A nanobody against a GIY-YIG nuclease family protein from Nisaea

The starting design was a nanobody that lay side-on against a GIY-YIG nuclease family protein from Nisaea, using its framework as well as its three CDR loops. All structures and effects described here, favorable or not, were computed rather than measured.

Target sequence: MANLTLEEFATIVRDLVGMPSMDLAAGRAAGPEPGSYLLLLDIAEPLTIHIKNRDWRLSAGLFVYAGSAHGAGGLKARLRRHFRKKKKPHWHIDRITGEVRAMHALCYQGVSECALCAKLIGSDRFSLPIPRFGSSDCKSCPAHLLELTGA

Starting nanobody: QVQLQESGGGLVQAGGSLRLSCAASGNTSNINPMGWYRQAPGKERELVAGIGRRGRTKYADSVKGRFTISRDNAKNTVYLQMNSLKPEDTAVYYCAVIRILFTPELHYDEYWGQGTQVTVSS

The predicted pose of the binder on its target:
Amino acid sequence: MANLTLEEFATIVRDLVGMPSMDLAAGRAAGPEPGSYLLLLDIAEPLTIHIKNRDWRLSAGLFVYAGSAHGAGGLKARLRRHFRKKKKPHWHIDRITGEVRAMHALCYQGVSECALCAKLIGSDRFSLPIPRFGSSDCKSCPAHLLELTGA
Amino acid sequence: QVQLQESGGGLVQAGGSLRLSCAASGNTSNINPMGWYRQAPGKERELVAGIGRRGRTKYADSVKGRFTISRDNAKNTVYLQMNSLKPEDTAVYYCAVIRILFTPELHYDEYWGQGTQVTVSS
């Protein structure tokens, strides 16, 4: 199968989890409200991600990261950080978002990030390149970073 | 509790084939996804191949066309057929599964096999 565009990937994700309250790929800015989001990531080159005492190799491909923003500044502040290329890494996801070729965000209000993850995992369309990535504070999700599978 | 048993590793000449098996036993309800990971000394661990309950697959670029993952849901077993093996495929191969529980909230357990050595000589 030929490589999907990020917009084609976004269509697949919307079909699996439902229509977002905001779609930043359409040029809209998030407000300061709390909510959950899915980052759609186009990773052009393999990355090495160090977690605890282990290095993980992340392949080139299309990925989705599930997160939430309930702190100060809400979705606006959190997504602004994710879209900023030049930043000092604070979260493990920052080492990935700094290296992506392209990125979209789909925002959801009234739906937890774990509910979004459950739909994606249940769809059978995703693999776990790094189990437990981004879910250290969440005991209900096996990972918040998922990689699109082939047909 | 889920127990994983890998088998099928060993020493093989370049160009040869091996078939890895990973059998899950114990409380195996709701196992999804299943996958093979590998790690050579001093290298990153990487997902080699993954397979969902309905058979959708993902492969690392380095193994596409040479490796085939499959699963037998009745036996809770995942297989990795490795053809056209190269010295670069030398690693410990680990089977991993996620057991997912839907009890008003999603809950999961992660299980790893002990690993099986694959050594490809030139």
């Amino acid at each position: 199968m030929a490589n999907l565009t990020l917009e084609e990937f976004a269509t697949i994700v919307r079909d699996l989890v439902g229509m977002p309250s905001m779609d930043l790929a359409a040029g809209r800015a998030a407000g300061p409200e709390p909510g959950s989001y899915l980052l759609l990531l186009d990773i052009a080159e393999p990355l090495t991600i160090h977690i605890k005492n282990r290095d993980w190799r992340l392949s080139a491909g299309l990925f989705v990261y599930a997160g939430s923003a309930h702190g100060a500044g809400g979705l606006k502040a959190r997504l602004r950080r994710h879209f900023r290329k030049k930043k000092k890494p604070h979260w493990h996801i920052d080492r990935i978002t700094g290296e992506v070729r392209a990125m979209h965000a789909l925002c959801y209000q009234g739906v937890s990030e774990c509910a979004l993850c459950a739909k994606l995992i249940g769809s059978d369309r995703f693999s776990l390149p790094i189990p437990r990535f981004g879910s250290s504070d969440c005991k209900s999700c096996p990972a918040h970073l998922l990689e699109l599978t082939g047909a | 509790q889920v127990q994983l048993q890998e088998s099928g590793g060993g020493l093989v000449q370049a160009g040869g084939s091996l078939r890895l098996s990973c059998a899950a036993s114990g409380n195996t309800s709701n196992i999804n996804p299943m996958g093979w990971y590998r790690q050579a000394p001093g290298k990153e661990r990487e997902l080699v191949a993954g397979i969902g309950r309905r058979g959708r697959t993902k492969y690392a670029d380095s193994v596409k066309g040479r490796f085939t993952i499959s699963r037998d849901n009745a036996k809770n077993t995942v297989y990795l057929q490795m053809n056209s093996l190269k010295p670069e495929d030398t690693a410990v191969y680990y089977c991993a599964v996620i057991r997912i529980l839907f009890t008003p909230e999603l809950h999961y357990d992660e299980y790893w096999g002990q690993g099986t050595q694959v050594t490809v000589s030139s």

Numbering runs sequentially along each chain, without an antibody scheme. The binder's framework residues Y37, L47 and W112 covered target W56, P129 and P131, while binder E44 to E46 ran alongside the target strand from R54 to R57. CDR2 met the target loop around D124 and the chain's end around G150. Binder P33 in CDR1 and I98 in CDR3 shared target L128, and CDR3 also reached target R132 and S140 to P142. This design served as the first lead.

The first candidate carried R56K in the binder's CDR2, and the predicted effect was strongly negative. The arginine had rested against target D124 and R125, despite sharing the latter's positive charge. With lysine, the nanobody could not be placed reliably. Keeping the charge was thus insufficient, which suggested that arginine's broad, flat end mattered.

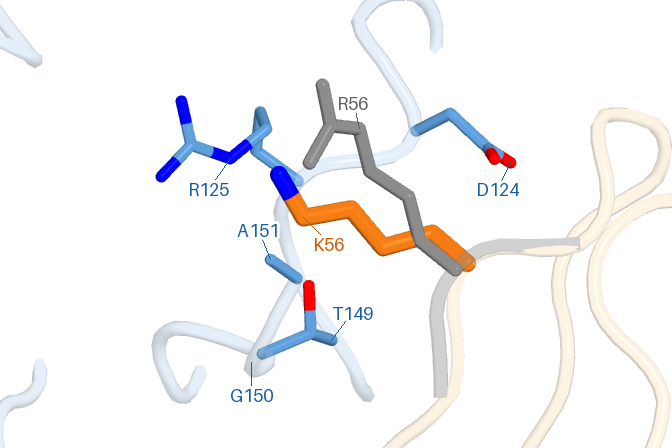
R56K is laid onto the earlier pose near target D124, R125 and G150, with the old side chain gray, the new one orange and target residues blue. Here and below, any dashes link polar atoms that lie close in one sampled model; the description keeps to bonds found in a majority of the models.

Pairing I100T with L106R in CDR3 had a large negative effect on the prediction. Binder I100 had made no lasting contact, and L106 had only grazed target A118 and S140. No dependable pose emerged, a result those sparse contacts did not explain.

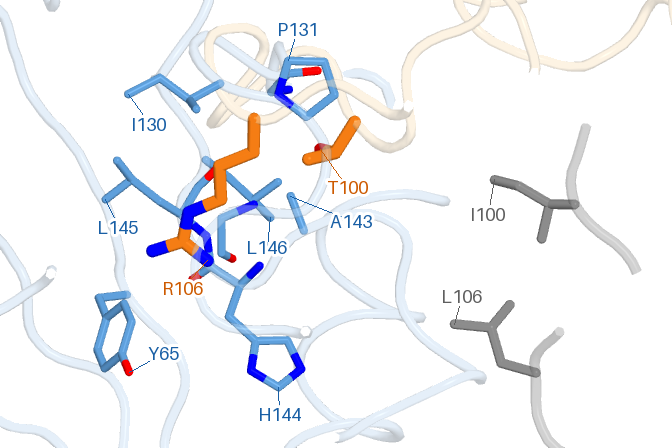
I100T and L106R are overlaid on the earlier pose, with target F126, P131, F133 and H144.

For L106W alone, the predicted effect was strongly negative. Leucine's light touch on target A118 and S140 gave way to a complex with no trustworthy arrangement. The much larger indole may have been hard to accommodate there.

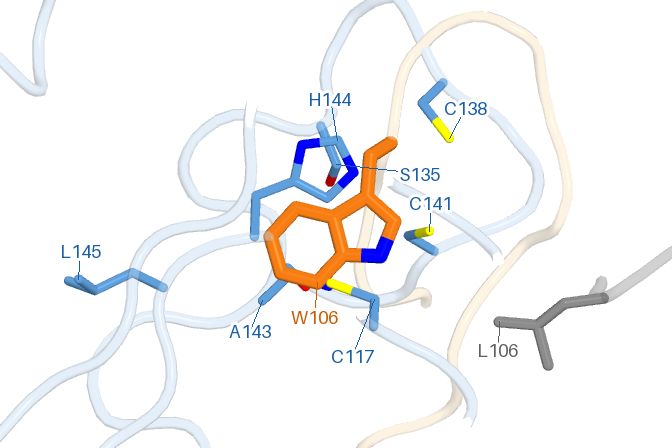
L106W is laid onto the earlier pose near target C117, C138, C141 and H144.

A candidate combining K58T, L106V and E110Q had a strongly negative predicted effect. Binder K58 had formed a salt bridge with target E147 and lain against S127 and T149, while binder E110 had met target R132. Both charges were removed as the leucine was shortened, and the pose became uncertain. Lost charge pairing was a plausible cause, but no swap was isolated.

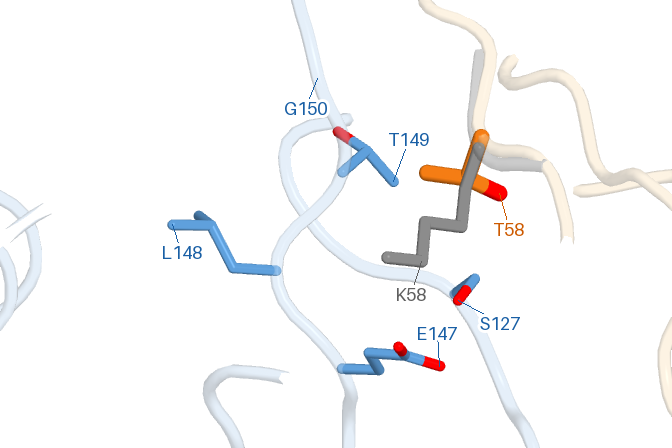
K58T is superimposed on the earlier pose beside target S127, E147 and T149.

With R54N and R56I in CDR2, the predicted effect was sharply negative. Binder R54 had hydrogen-bonded to the backbone of target S123 and, through its own backbone, to D124, while binder R56 had leaned on target D124 and R125. The candidate found no convincing pose, leaving the contribution of each swap unknown.

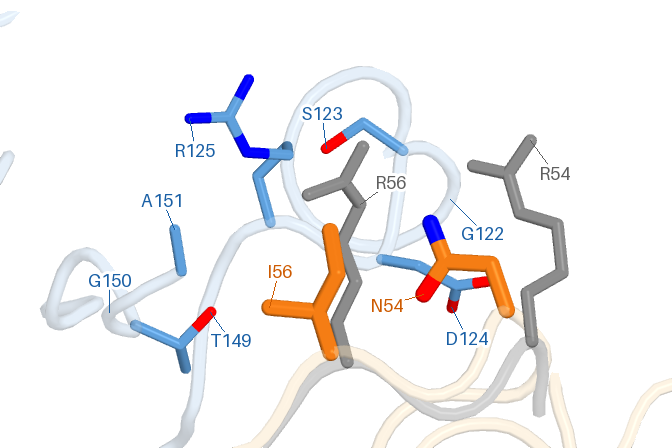
R56I and R54N are shown with target S123, D124, R125 and G150.

The swaps R54S and T57H had a positive predicted effect. Serine gave up the arginine's bond to target S123, but kept the backbone bond to D124 and added another through its hydroxyl, a group well suited to a nearby carboxylate. Histidine preserved threonine's backbone pairing with target G150. Elsewhere, binder N32 gained a hydrogen bond to target D124, and binder E44 a salt bridge with target R57. The swaps shared the credit, and this candidate became the current lead.

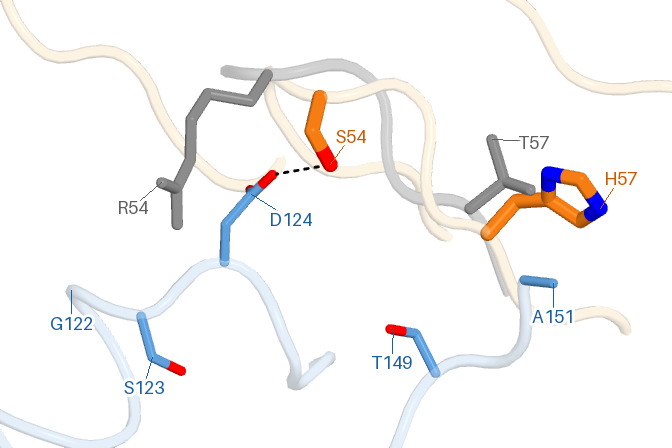
R54S and T57H appear beside target S123, D124, T149 and A151.

Next came E110I in CDR3, whose predicted effect was positive. In the current lead, the glutamate had formed a salt bridge with target R132. Isoleucine instead nestled against R132 and P142. Exposed salt bridges often yield little because water competes for both partners, so nonpolar contact with the proline and arginine may have been worth more. The swap was carried forward.

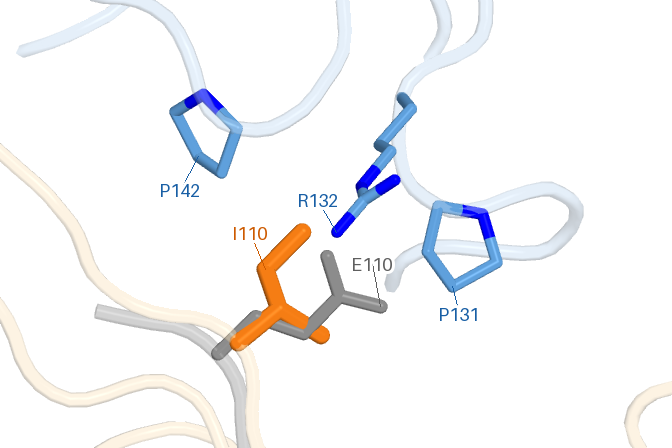
E110I is shown among target P131, R132 and P142.

Together, G52K and R56Y produced a strongly negative predicted effect. Binder G52 had just brushed target D124, and R56 had lain against target R125. No reliable pose remained. A lysine might have crowded a spot where glycine needed no room, although this pair alone could not show which swap was responsible.

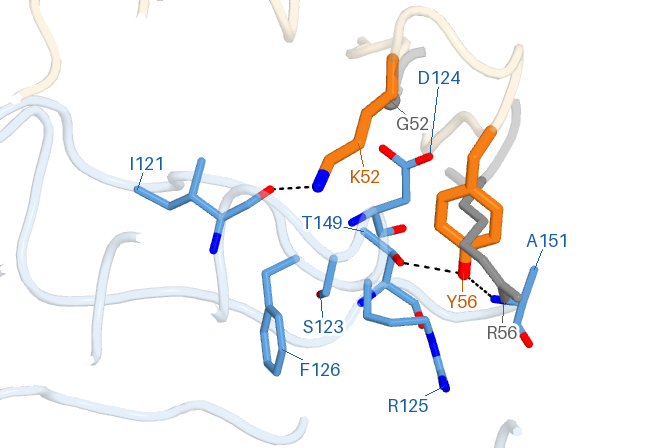
R56Y and G52K are drawn with target D124, R125, F126 and T149.

The predicted effect of Y108V was negative. Tyrosine had spread over target S140, C141 and P142 and hydrogen-bonded to the C141 backbone. Valine still touched S140 and P142, and its backbone bonded to target R132, but it lost C141. The short, branched side chain probably covered this surface less well.

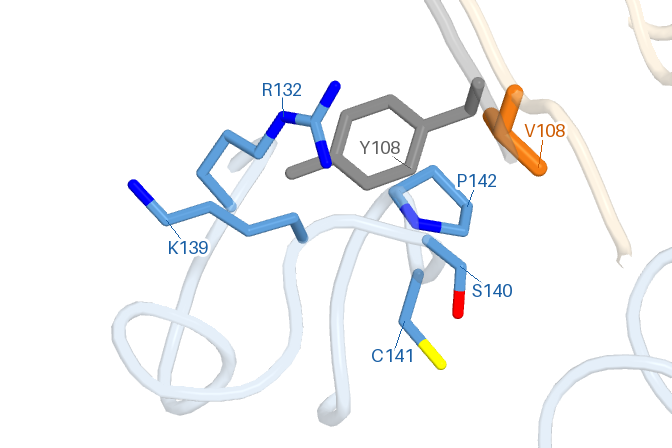
Y108V appears with target R132, S140, C141 and P142.

For I100L with L106D, the predicted effect was neutral. Leucine at binder position 100 settled against target I121, which isoleucine had scarcely reached. Aspartate at 106 lost the contact with target A118 and the backbone bond to S140, and only skimmed K139 and S140. A gain and a loss may have cancelled, and the current lead was retained.

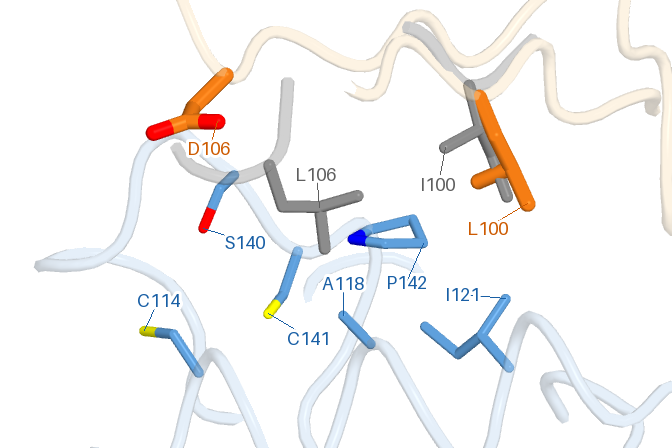
L106D and I100L are shown near target A118, I121 and S140.

Combining G55S, L106I and Y108L gave a large negative predicted effect. Serine lost glycine's faint contact with target D124, and isoleucine stayed on target A118 without the backbone bond to S140. Binder L108 exchanged tyrosine's hold on target C141 for contact with A118 and I121 and a backbone pairing with S140, which binder H107 now also touched. These mixed changes did not explain so steep a decline.

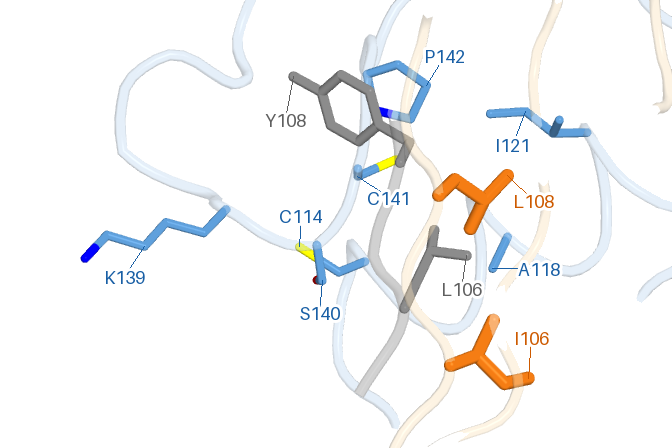
Y108L and L106I are drawn beside target A118, I121, S140 and P142.

A candidate bearing P33F, I98V and Y108F had a positive predicted effect. Binder F33 extended proline's contact with target L128 to S127, while the smaller V98 kept target P142 and released L128. Lacking tyrosine's hydroxyl, F108 left target C141 and lay against A118, I121 and P142, a nonpolar patch suited to a phenyl ring, with its backbone bonded to S140. Binder N32 lost its bond to target D124. Better nonpolar fit was a reasonable reading of the joint result, and all three swaps entered the current lead.

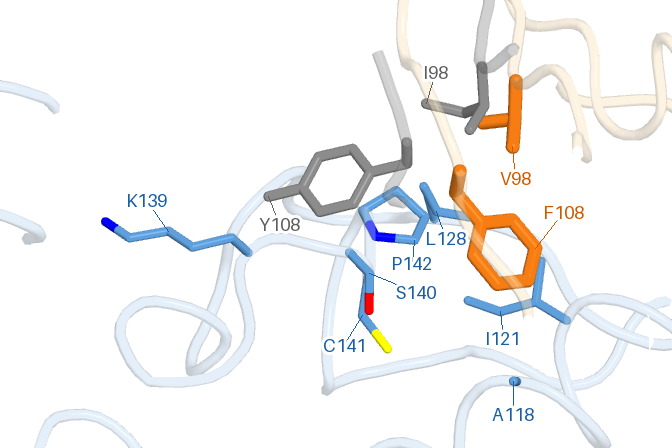
Y108F and I98V appear with target A118, I121, L128 and P142.

On its own, V98D had a strongly negative predicted effect. Valine had touched target P142, whereas aspartate sat against target L128. Placing a carboxylate among nonpolar groups likely cost it hydration without supplying a partner. A new hydrogen bond from binder R53 to the backbone of target G122 did not compensate.

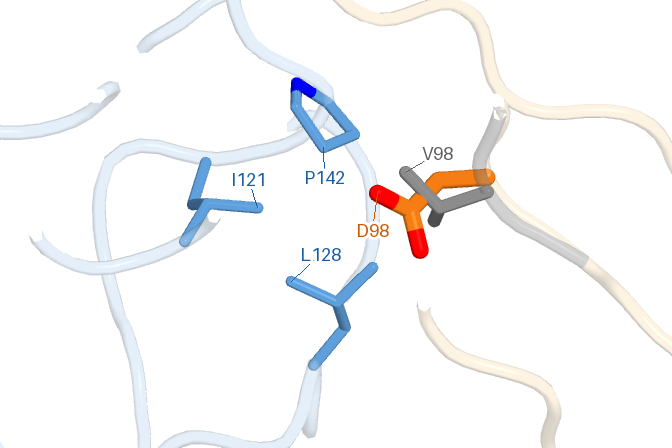
V98D is shown with target I121, L128 and P142.

When S54D was joined with H57N, the predicted effect was negative. Both positions kept their backbone bonds, to target D124 and G150 respectively, and binder K58 gained a bond to the backbone of target A60. However, serine's side-chain bond to D124 was replaced by a close approach of two negative charges. Repulsion was the likelier explanation, though H57N could have contributed.

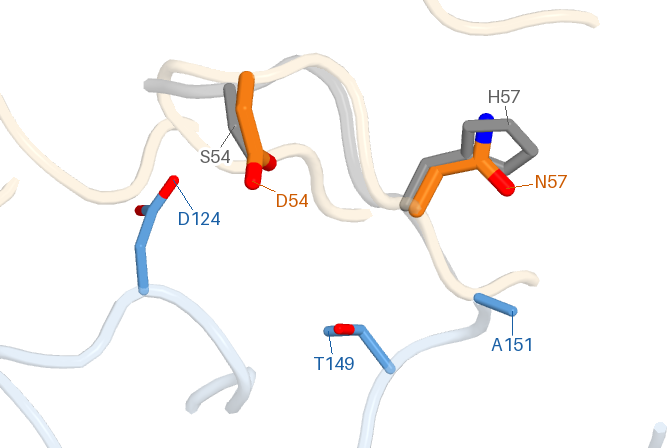
H57N and S54D are drawn near target D124, T149 and A151.

The pair G55K and F108L had a sharply negative predicted effect. Lysine, like glycine, hardly met target D124. Leucine retained the ring's contacts with target A118, I121 and P142 and the backbone pairing with S140, while binder E46 lost touch with target R57. The contacts explained little, though the CDR2 turn may have needed glycine's flexibility, or leucine may have filled the patch less fully.

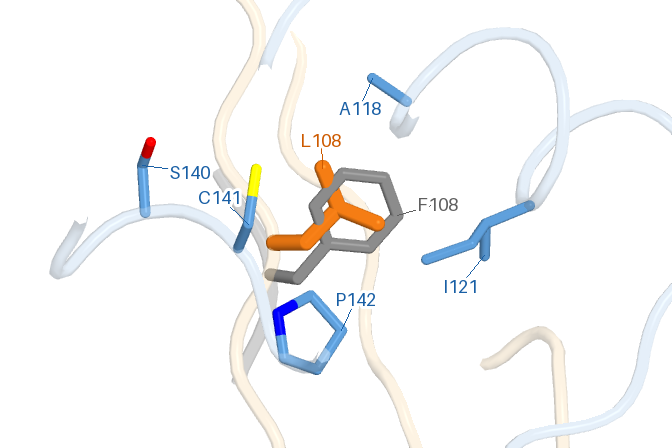
F108L appears beside target A118, I121, S140 and P142.

For R53G, R56S and F108N together, the predicted effect was strongly negative. Binder R53 had bonded through its backbone to target D124, R56 had engaged target R125 and G150, and F108 had covered the nonpolar patch. With smaller residues at all three sites, the pose was unresolved, and the loss could not be assigned to any one.

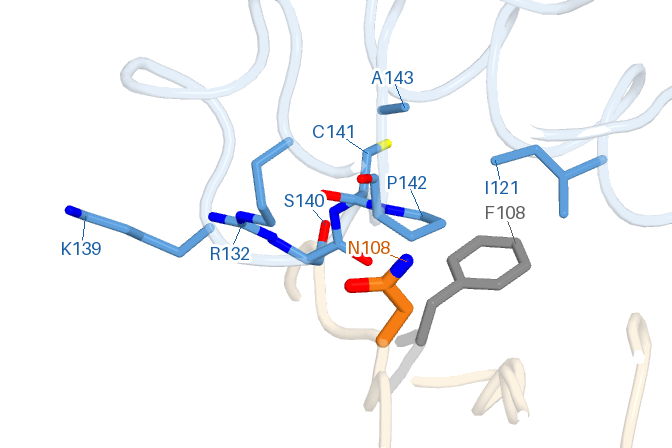
F108N is laid onto the earlier pose near target I121, S140 and P142.

The combination of R56Y and I100Q had a positive predicted effect. Tyrosine gave up arginine's hydrogen bond to target G150 but lay along R125, T149, G150 and A151, offering a flat surface without the like charge. Position 100 made no stable contact before or after. Binder K58 gained a bond to the backbone of target A60, binder D61 engaged target S59, and F108 lost target P142. The contacts pointed toward tyrosine without isolating it, and suggested that G52K had been the difficulty in the earlier pairing. Both swaps joined the current lead.

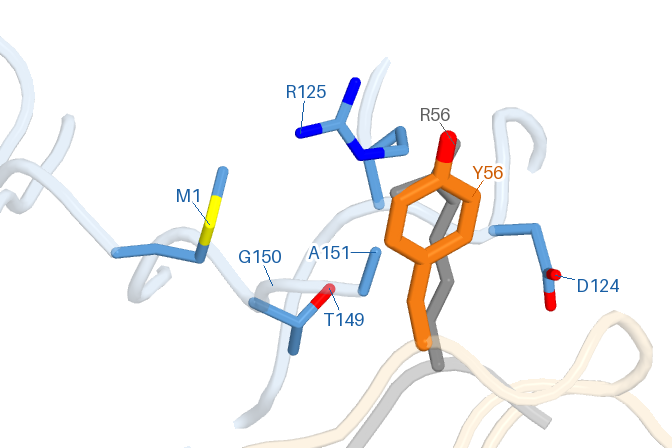
R56Y is shown with target R125, T149, G150 and A151.

With F108D, the predicted effect was strongly negative. Phenylalanine had rested on A118, I121 and G122 of the target helix, its backbone paired with target S140. Aspartate left no credible pose, presumably because a small charged group could not replace a ring on this nonpolar surface.

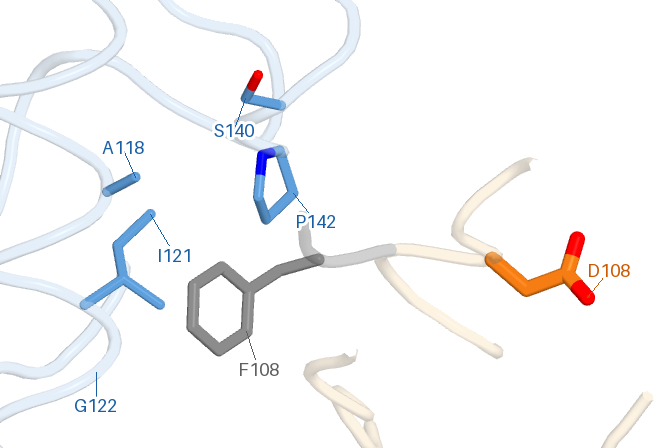
F108D is overlaid on the earlier pose beside target A118, I121, G122 and S140.

The best design overall carried P33F, R54S, R56Y, T57H, I98V, I100Q, Y108F and E110I. Their combined predicted effect relative to the start was strongly positive, and the interface was modelled with confidence.

Final nanobody: QVQLQESGGGLVQAGGSLRLSCAASGNTSNINFMGWYRQAPGKERELVAGIGRSGYHKYADSVKGRFTISRDNAKNTVYLQMNSLKPEDTAVYYCAVVRQLFTPELHFDIYWGQGTQVTVSS

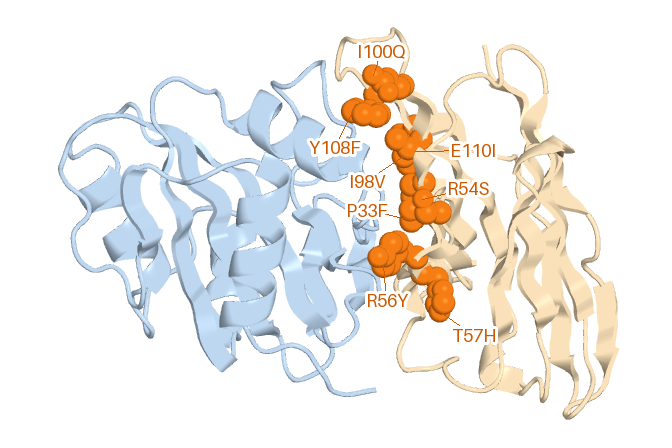
The whole final complex is shown with the target pale blue, the binder pale orange and side chains that differ from the start as orange spheres.

Against this target, the predictions favored a nonpolar center: an aromatic ring at binder position 108 against target A118 and I121, a compact aliphatic residue at 98 by target L128 and P142, and isoleucine at 110 by target P131 and P142. Phenylalanine at 33, over target L128, belonged to a favorable combination. In CDR2, again on the evidence of combined swaps, they favored a small hydrogen-bond donor at 54 for target D124 and a flat, neutral side chain at 56 beside target R125. Binder K58 kept its salt bridge with target E147, position 57 bonded through its backbone, and the framework contacts around target W56 and P131 persisted, although the framework was never varied.

The predictions argued against aspartate at binder position 98 or 108, valine at 108, lysine at 56 and tryptophan at 106. Less directly, they disfavored an acid facing target D124, the loss of binder K58, and replacement of the binder's glycines at 52 and 55.